# A 66-Residue Minibinder Against a Flavin Reductase

Target, a flavin reductase from Alphaproteobacteria (possibly one domain of it): MRQAFLDGMSRAAWMVSVVTTDGPAGRAGLTVSAVSTLSADSPKPSLLVCVKDSNASTEVLHRNGVFCVNLLCDDQKYISDVFAGRTAAEDKFATGTWTTLATGSPVLKDALAVFDCSLENAVRHGTHWVLIGGLEAVAMPRGDASPLVHARRSYGRFVPFDTEPATAQPASAAPAAKALGS

Starting design, the minibinder: DDRVEVIQRFGDNLYKFKLKRNGESSIKKLNSDSDDFSEEVLNFLKKIKKLFLKSSSSEFLLKYLS

Computed backbone of the complex, before any changes:
Amino acid sequence: MRQAFLDGMSRAAWMVSVVTTDGPAGRAGLTVSAVSTLSADSPKPSLLVCVKDSNASTEVLHRNGVFCVNLLCDDQKYISDVFAGRTAAEDKFATGTWTTLATGSPVLKDALAVFDCSLENAVRHGTHWVLIGGLEAVAMPRGDASPLVHARRSYGRFVPFDTEPATAQPASAAPAAKALGS
Amino acid sequence: DDRVEVIQRFGDNLYKFKLKRNGESSIKKLNSDSDDFSEEVLNFLKKIKKLFLKSSSSEFLLKYLS
Repeated sequence: MRQAFLDGMSRAAWMVSVVTTDGPAGRAGLTVSAVSTLSADSPKPSLLVCVKDSNASTEVLHRNGVFCVNLLCDDQKYISDVFAGRTAAEDKFATGTWTTLATGSPVLKDALAVFDCSLENAVRHGTHWVLIGGLEAVAMPRGDASPLVHARRSYGRFVPFDTEPATAQPASAAPAAKALGS
Repeated sequence: DDRVEVIQRFGDNLYKFKLKRNGESSIKKLNSDSDDFSEEVLNFLKKIKKLFLKSSSSEFLLKYLS
């Protein structure tokens, strides 16, 4: 059952983000893909994030009560790797350029989009927390870029379908030609 | 599951609530050792405790988040 579940979930495409926090408990961050919009309704839009209870950043998030969700661009997998703990970095925030918006949480200056949040509530389910964030600020520094995606145990990007009548030329032929020309 | 942990904001403060199926419960104000809780916070504990004791853990999760 467990392996079939993991194999099934590997088929889904997941937006790759880095969740960051700063405040009285210090500065922390972790790579996540379990982010979803919850509501766009007034008075305040909300989103949810799932994080492991055992991650060192989770207690910092709870104690600071603020966080920013930084959606990564397709050229930012190196940031994803650092914040996932796949490197030997002593200071994760030496990777990337960071600013702030409303909460003091670190905001990736060249992110696809950023959602700066107050922690409104959370519930622990098993080994994970569901965090509900109320939106305090939004920016789209590189809103025109392609998002960093994870699917089939690989990183990728979003390539939209052609919106004009097709000429029967498949998109795969063009990328190989461009790789040689760049 | 025999217990649940939740965090809830009231104003500028966050509180962690722990509930057990035997009726035991606790509150902790995050970033403080204070045990002086407002009536609003205590009433919230009563509300979620009643919900937890009459619901399965999955029913509680769905109702708490909705």

## The site

Flavin reductases use a nicotinamide cofactor to reduce flavins. Every structure and binding effect below is computed, taken from a structure prediction model's view of the interface; nothing here is measured.

The target offers a strand, S118 to H125, with W129, V130 and I132 on a neighboring stretch of strand. Beside them lie E59, H62 and R63 on a helix and G65 in a loop. Much of this surface is nonpolar, but R124, R63 and E59 add charge.

In the starting design, the binder's first strand runs along the target's strand. The backbones of E5, I7 and R9 hydrogen-bond with those of R124, A122 and E120. The binder's L14 and K16 sit on its second strand, L30 in a loop, and L61, Y64 and L65 on its last helix, against V123 and its neighbors.

Each variant below is compared with the running best, which at first is the starting design.

## E5L + L14V

Problem: The binder's E5 pairs its negative charge with the target's R124 and also lies against W129. Its L14 rests on G65 and L119. What happens when E5 becomes leucine and L14 becomes the smaller valine?

Solution: This variant ranks far worse, and neither change is kept. L5 keeps the backbone bond and the contacts with R124 and W129, but the salt bridge is gone. V14 makes only light contact with H62, G65 and L119, while Q8 gains a side-chain hydrogen bond to the backbone of E120. A likely reason is the lost charge pairing at R124, though the smaller side chain at 14 may share the blame.

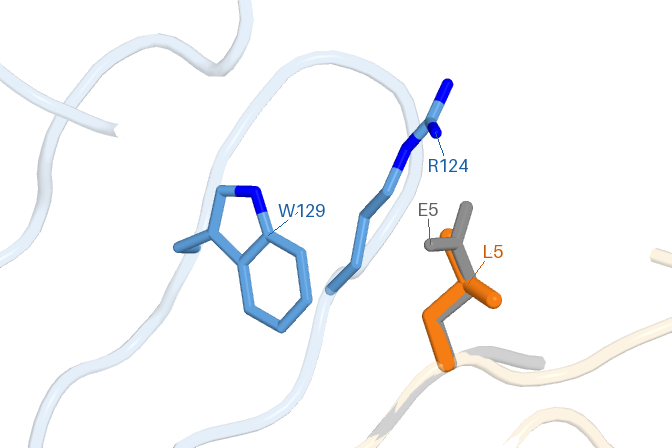
Close-up of E5L with the target's R124 and W129; the old side chain is gray, the new one orange and the target's residues blue. Here and below, any dashes link polar atoms that lie close in one sampled model; the discussion ignores those that don't recur across predictions.

## I7G + N31Q

Problem: I7, in the middle of the binder's first strand, touches the target's H62, A122 and W129. N31, in a loop, only grazes R63. Can position 7 do without a side chain while N31 becomes the slightly longer glutamine?

Solution: The modelled interaction gets much weaker, so the starting design remains the running best. The model no longer settles on a reliable placement, which leaves no new contacts to read. Glycine has no side chain to offer the nonpolar surface, and that probably matters more than the small change at 31.

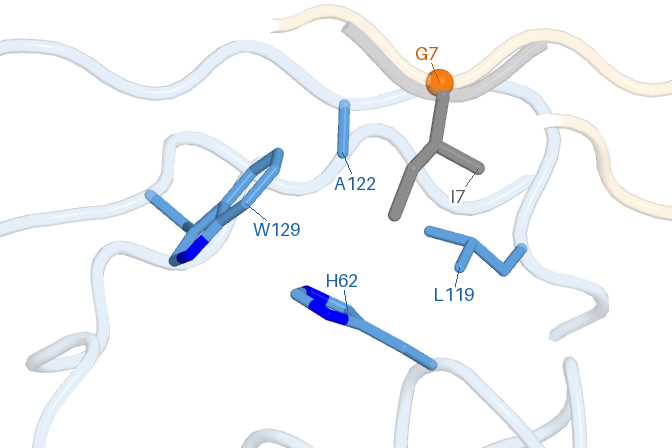
Close-up of I7G, the variant laid onto the earlier design's pose, with the target's H62, L119, A122 and W129.

## I7F + Q8S

Problem: Suppose I7 keeps its nonpolar character but grows into phenylalanine, while its neighbor Q8, which lightly meets the target's E120 and N121, shrinks to serine. Does the strand still sit well?

Solution: It is computed to be strongly unfavorable, and both changes are dropped. Again the binder has no dependable placement, so the contacts can't say why. Phenylalanine may simply be too large for the space isoleucine fills, but Q8S came along and can't be ruled out.

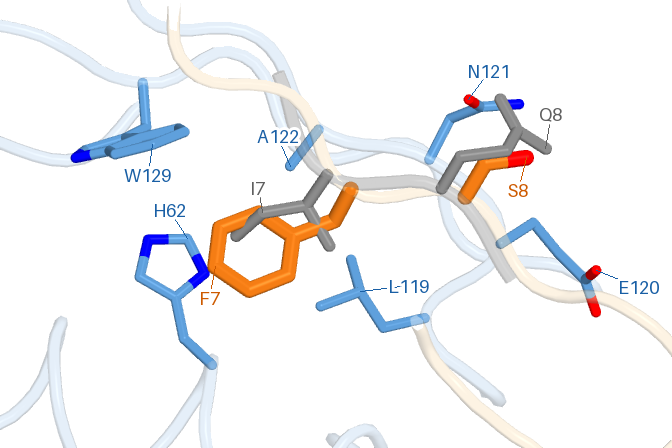
Close-up of I7F and Q8S with the target's H62, L119, E120, N121, A122 and W129.

## K28E + Y64F

Problem: K28, on the binder's third strand, has no steady contact with the target. Y64, on the last helix, lies against N121 and V123. What follows from reversing the charge at 28 and removing the hydroxyl at 64?

Solution: The variant ranks better, so both changes carry forward into a new running best. E28 now forms a salt bridge with the target's R63, and F64 keeps the same two neighbors Y64 had. A negative charge near R63 is a plausible source of the gain, but the two changes were not tested apart.

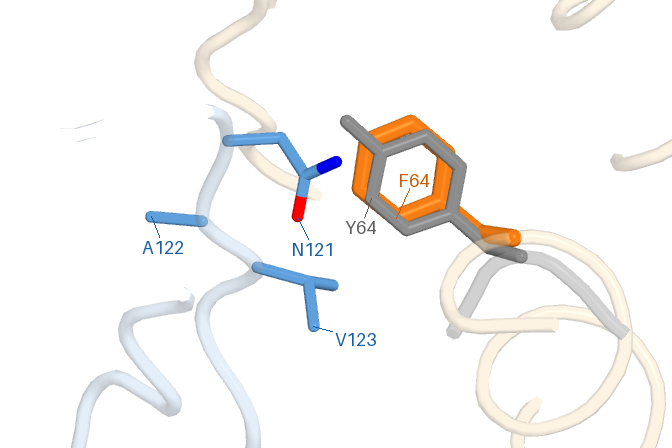
Close-up of Y64F with the target's N121, A122 and V123.

## L14K + F64Y

Problem: In the running best, L14 still covers G65 and L119, and F64 touches N121 and V123. How does the interface respond to a charged lysine at 14 together with a return to tyrosine at 64?

Solution: This pair is expected to hurt badly, and the running best stands. K14 keeps G65 but loses L119, and the side chain of the binder's R9 loses its hydrogen bonds to the backbone of both residues. Y64 recovers the same contacts as F64. The likelier problem is a charged group where a nonpolar one met L119.

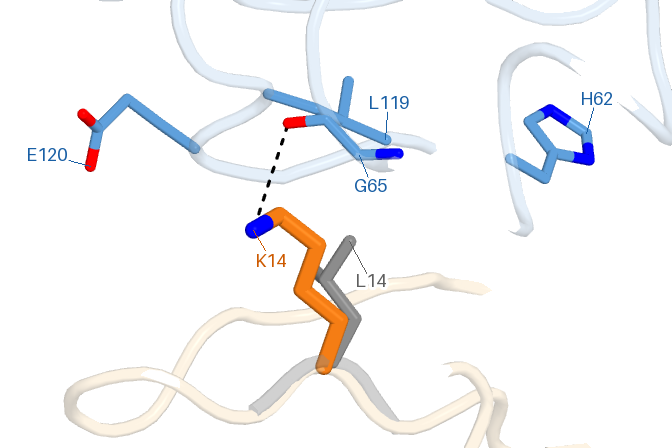
Close-up of L14K with the target's H62, G65, L119 and E120.

## R9Q + K16Y

Problem: The binder's R9 reaches the backbone of G65 and L119 with its side chain and pairs with E120 through its own backbone. K16 forms a salt bridge with E59 and lies against W129. Can two neutral residues, glutamine and tyrosine, replace these positive ones?

Solution: The predicted loss is large, and neither change is adopted. No trustworthy placement emerges, so the new contacts are unknown. Both changes remove a positive charge from a site that includes E59 and E120, which may explain the drop, but the share of each is open.

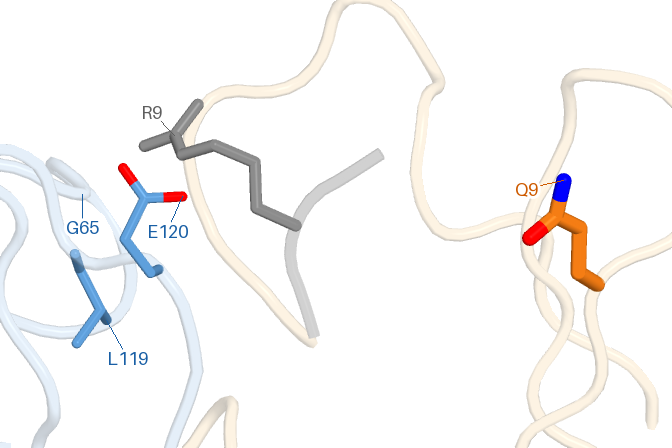
Close-up of R9Q, the variant laid onto the earlier design's pose, with the target's G65, L119 and E120.

## L14Y + L61Y

Problem: L14 meets G65 and L119, while L61 on the last helix meets V123 and H125. Would tyrosine, larger and able to hydrogen-bond, serve at both places?

Solution: The modelled interaction gets weaker, and the running best is unchanged. Y14 turns to R63, N64 and G65, with hydrogen bonds to the backbone of R63 and N64, but leaves L119. Y61 bonds to the backbone of R124 and keeps V123 but not H125. L30 gains contact with R63, while L65 loses V130. The added polar bonds apparently don't repay the lost nonpolar contact.

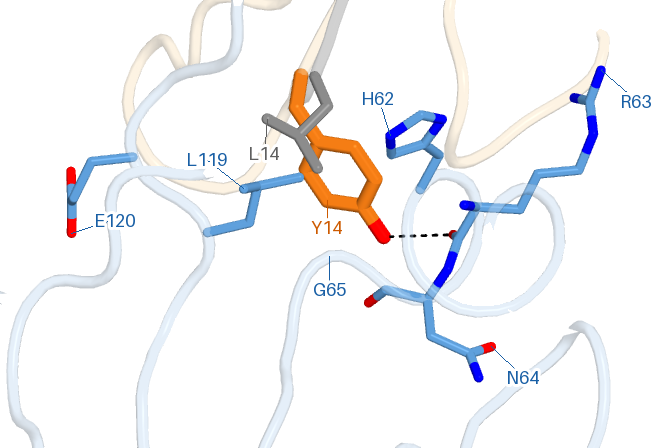
Close-up of L14Y with the target's H62, R63, N64, G65, L119 and E120.

## I7K + L65D

Problem: I7 touches H62, A122 and W129; L65, near the end of the last helix, touches V123, V130 and I132. What if both nonpolar residues become charged?

Solution: It ranks far worse, and both changes are discarded. The model finds no reliable placement. Charged side chains are poorly suited to nonpolar neighbors such as A122, V130 and I132, a fair inference for the pair that doesn't show which change costs more.

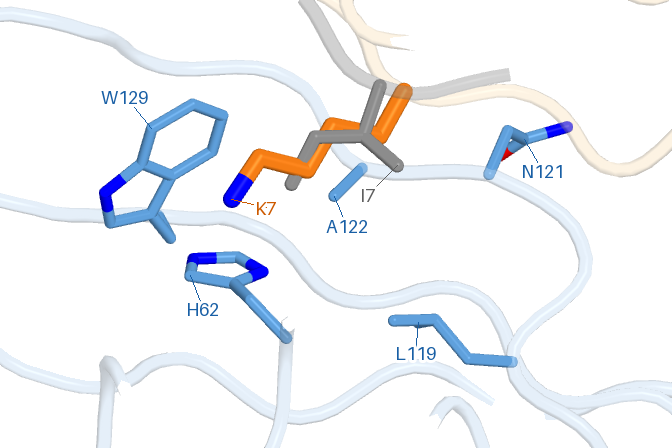
Close-up of I7K with the target's H62, L119, N121, A122 and W129.

## L14R + L61Y

Problem: L61Y returns, this time beside arginine at 14. The leucines being replaced touch G65 and L119 (L14) and V123 and H125 (L61). Does a long, positive side chain do better at 14?

Solution: The variant is computed to be unfavorable, by a plain margin, and isn't carried forward. R14 bonds to the backbone of H62, R63 and N64 and still touches G65, but not L119. R9 trades its side-chain bonds to the backbone of G65 and L119 for a salt bridge with E120, and sits close to the target's K44. Y61 behaves as before, and L65 again loses V130. Crowding positive charge near R63 and K44 may contribute, but L61Y is also present.

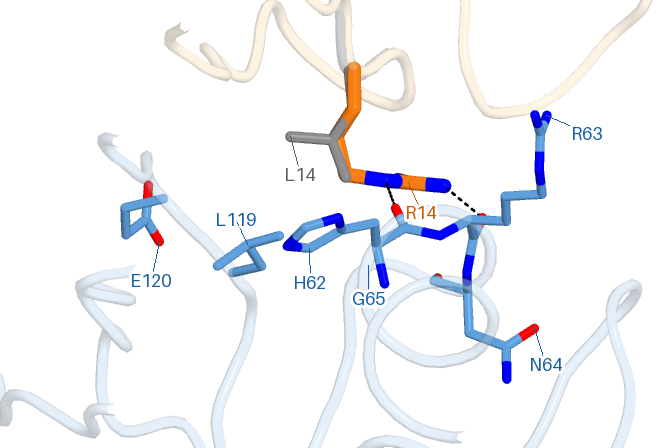
Close-up of L14R with the target's H62, R63, N64, G65, L119 and E120.

## V4A + I48V

Problem: V4, early in the binder's first strand, only brushes V123 and R124. I48, on the first helix, has no steady contact with the target. Can trimming both matter?

Solution: It is expected to help, and both changes join the running best. A4 has no steady contact, V48 has none either, and L30 now lies against R63. The contacts offer no clear explanation for the gain, and the two changes can't be separated.

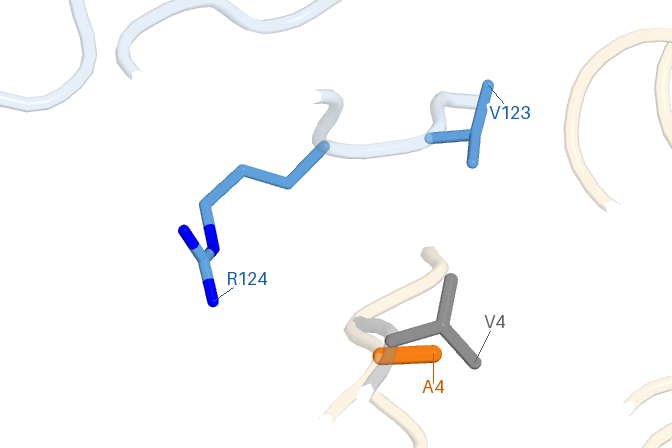
Close-up of V4A with the target's V123 and R124.

## E5Q + F60Y

Problem: E5 still holds its salt bridge with R124, and F60 on the last helix lightly meets V123. What happens if E5 keeps nearly its size but loses its charge, while F60 gains a hydroxyl?

Solution: This one ranks worse, so E5 and F60 stay. Q5 retains the backbone bond and its contacts with R124 and W129, but not the salt bridge. Y60 has no steady contact, and V6, L61 and F64 lose contacts with V123 or H125. The missing charge opposite R124 is a reasonable suspect, as it was with E5L, though F60Y may add to the loss.

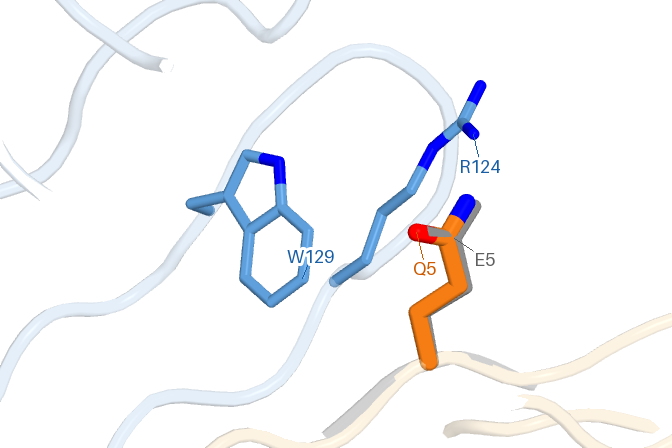
Close-up of E5Q with the target's R124 and W129.

## L14I + S58D

Problem: L14 can be swapped for isoleucine, a nonpolar residue of the same size but different shape. S58, which just reaches H125, becomes negatively charged aspartate. Does either alter the balance?

Solution: There is no clear change in the ranking, and the running best is retained. I14 keeps L119 but not G65, and D58 still makes only light contact with H125. Similar size and nonpolar character at 14 probably explain why so little shifts.

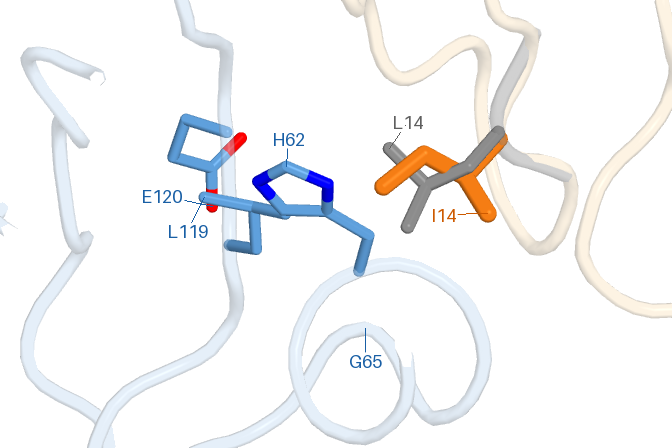
Close-up of L14I with the target's H62, G65, L119 and E120.

## I7K + K16Y

Problem: Lysine comes back at 7, where I7 touches H62, A122 and W129, and tyrosine at 16, where K16 pairs with E59 and touches W129. How does this combination fare?

Solution: The modelled interaction gets far weaker, and neither change is kept. This time the new contacts are visible. K7 hydrogen-bonds to H62 and keeps its backbone bond with A122, but its side chain no longer rests on that alanine. Y16 keeps W129 and loses the salt bridge. N31 gains a hydrogen bond to the backbone of R63, while L14 loses G65 and L30 loses R63. A charge in a largely nonpolar spot and a lost charge pair at E59 both fit the result.

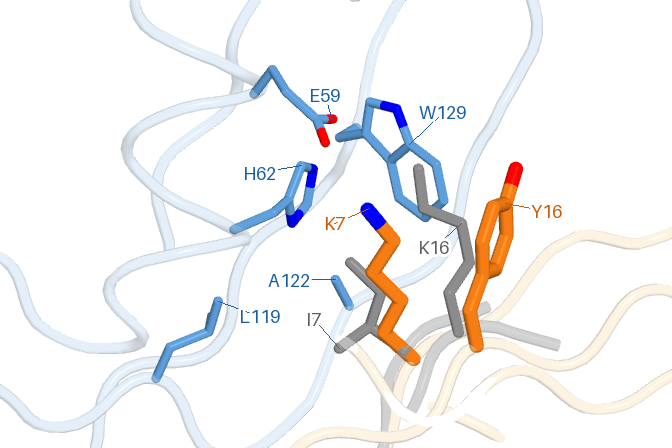
Close-up of I7K and K16Y with the target's E59, H62, L119, A122 and W129.

## L14H + E28L

Problem: L14 covers G65 and L119, and E28 holds its salt bridge with R63. What if position 14 becomes a polar ring and position 28 a neutral, nonpolar residue?

Solution: The variant ranks about level with the running best and doesn't replace it. H14 keeps both neighbors and adds a hydrogen bond to the backbone of L119. L28 only skims R63. R9 gives up its side-chain bonds to the backbone of G65 and L119, gains a salt bridge with E120 and comes near K44. Gains and losses may offset each other, so the E28 salt bridge looks replaceable here.

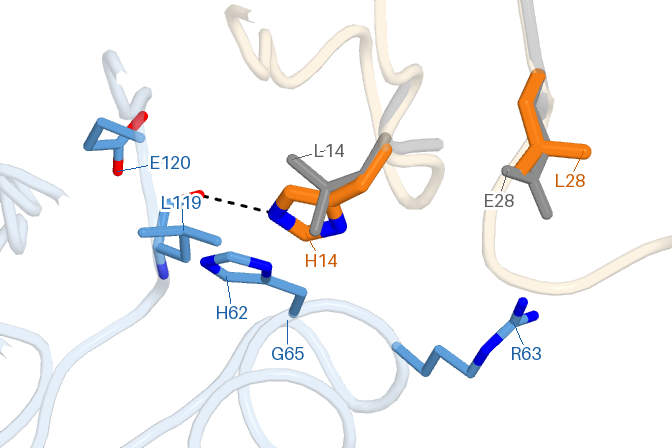
Close-up of L14H and E28L with the target's H62, R63, G65, L119 and E120.

## L30V + L65M

Problem: L30 touches H62 and R63, and its backbone hydrogen-bonds to R63. L65 touches V123, V130 and I132. Can a shorter valine and a more flexible methionine take over?

Solution: It is computed to be unfavorable, by a plain margin, and the leucines remain. V30 keeps both neighbors but loses the backbone bond, and E28 loses its salt bridge with R63. M65 keeps all three contacts. The weaker hold on R63 is the visible difference, so L30V is the likelier cause, without proof.

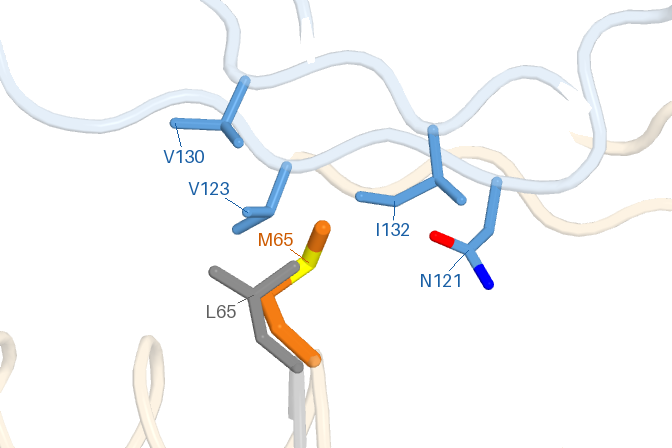
Close-up of L65M with the target's N121, V123, V130 and I132.

## The final design

The overall best is the starting design with V4A + K28E + I48V + Y64F. It is predicted to rank better than the start, with a confidently modelled interface.

Final design: DDRAEVIQRFGDNLYKFKLKRNGESSIEKLNSDSDDFSEEVLNFLKKVKKLFLKSSSSEFLLKFLS

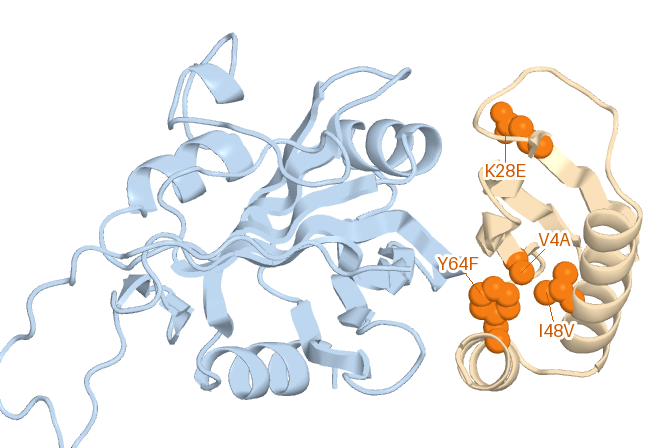
The whole final complex, with the target pale blue, the binder pale orange and the side chains that differ from the start shown as orange spheres.

## What this target wants from a binder

The predictions favor a strand laid along the target's S118 to H125, with isoleucine at binder position 7. Glycine, phenylalanine and lysine there all rank far worse. Each came with a partner, but the repeated result points to position 7.

At position 5, they favor a negative charge facing R124, since both neutral replacements fare worse in company. Positive residues at 9 and 16 suit E120 and E59, though R9 and K16 were never tested alone.

Position 14 favors a nonpolar side chain of leucine's size over G65 and L119. Isoleucine holds level, as does histidine alongside E28L, while valine, lysine, tyrosine and arginine all fall in their pairs. The last helix favors nonpolar residues at 61, 64 and 65 against V123, V130 and I132, and leucine at 30 seems to help hold R63. Glutamate at 28 arrived with a gain, but its salt bridge doesn't appear essential.

The changes to avoid are charge or a poor size match at 7, loss of the negative charge at 5, and lysine or arginine at 14. Whether any of these designs truly binds remains unknown until it is tested.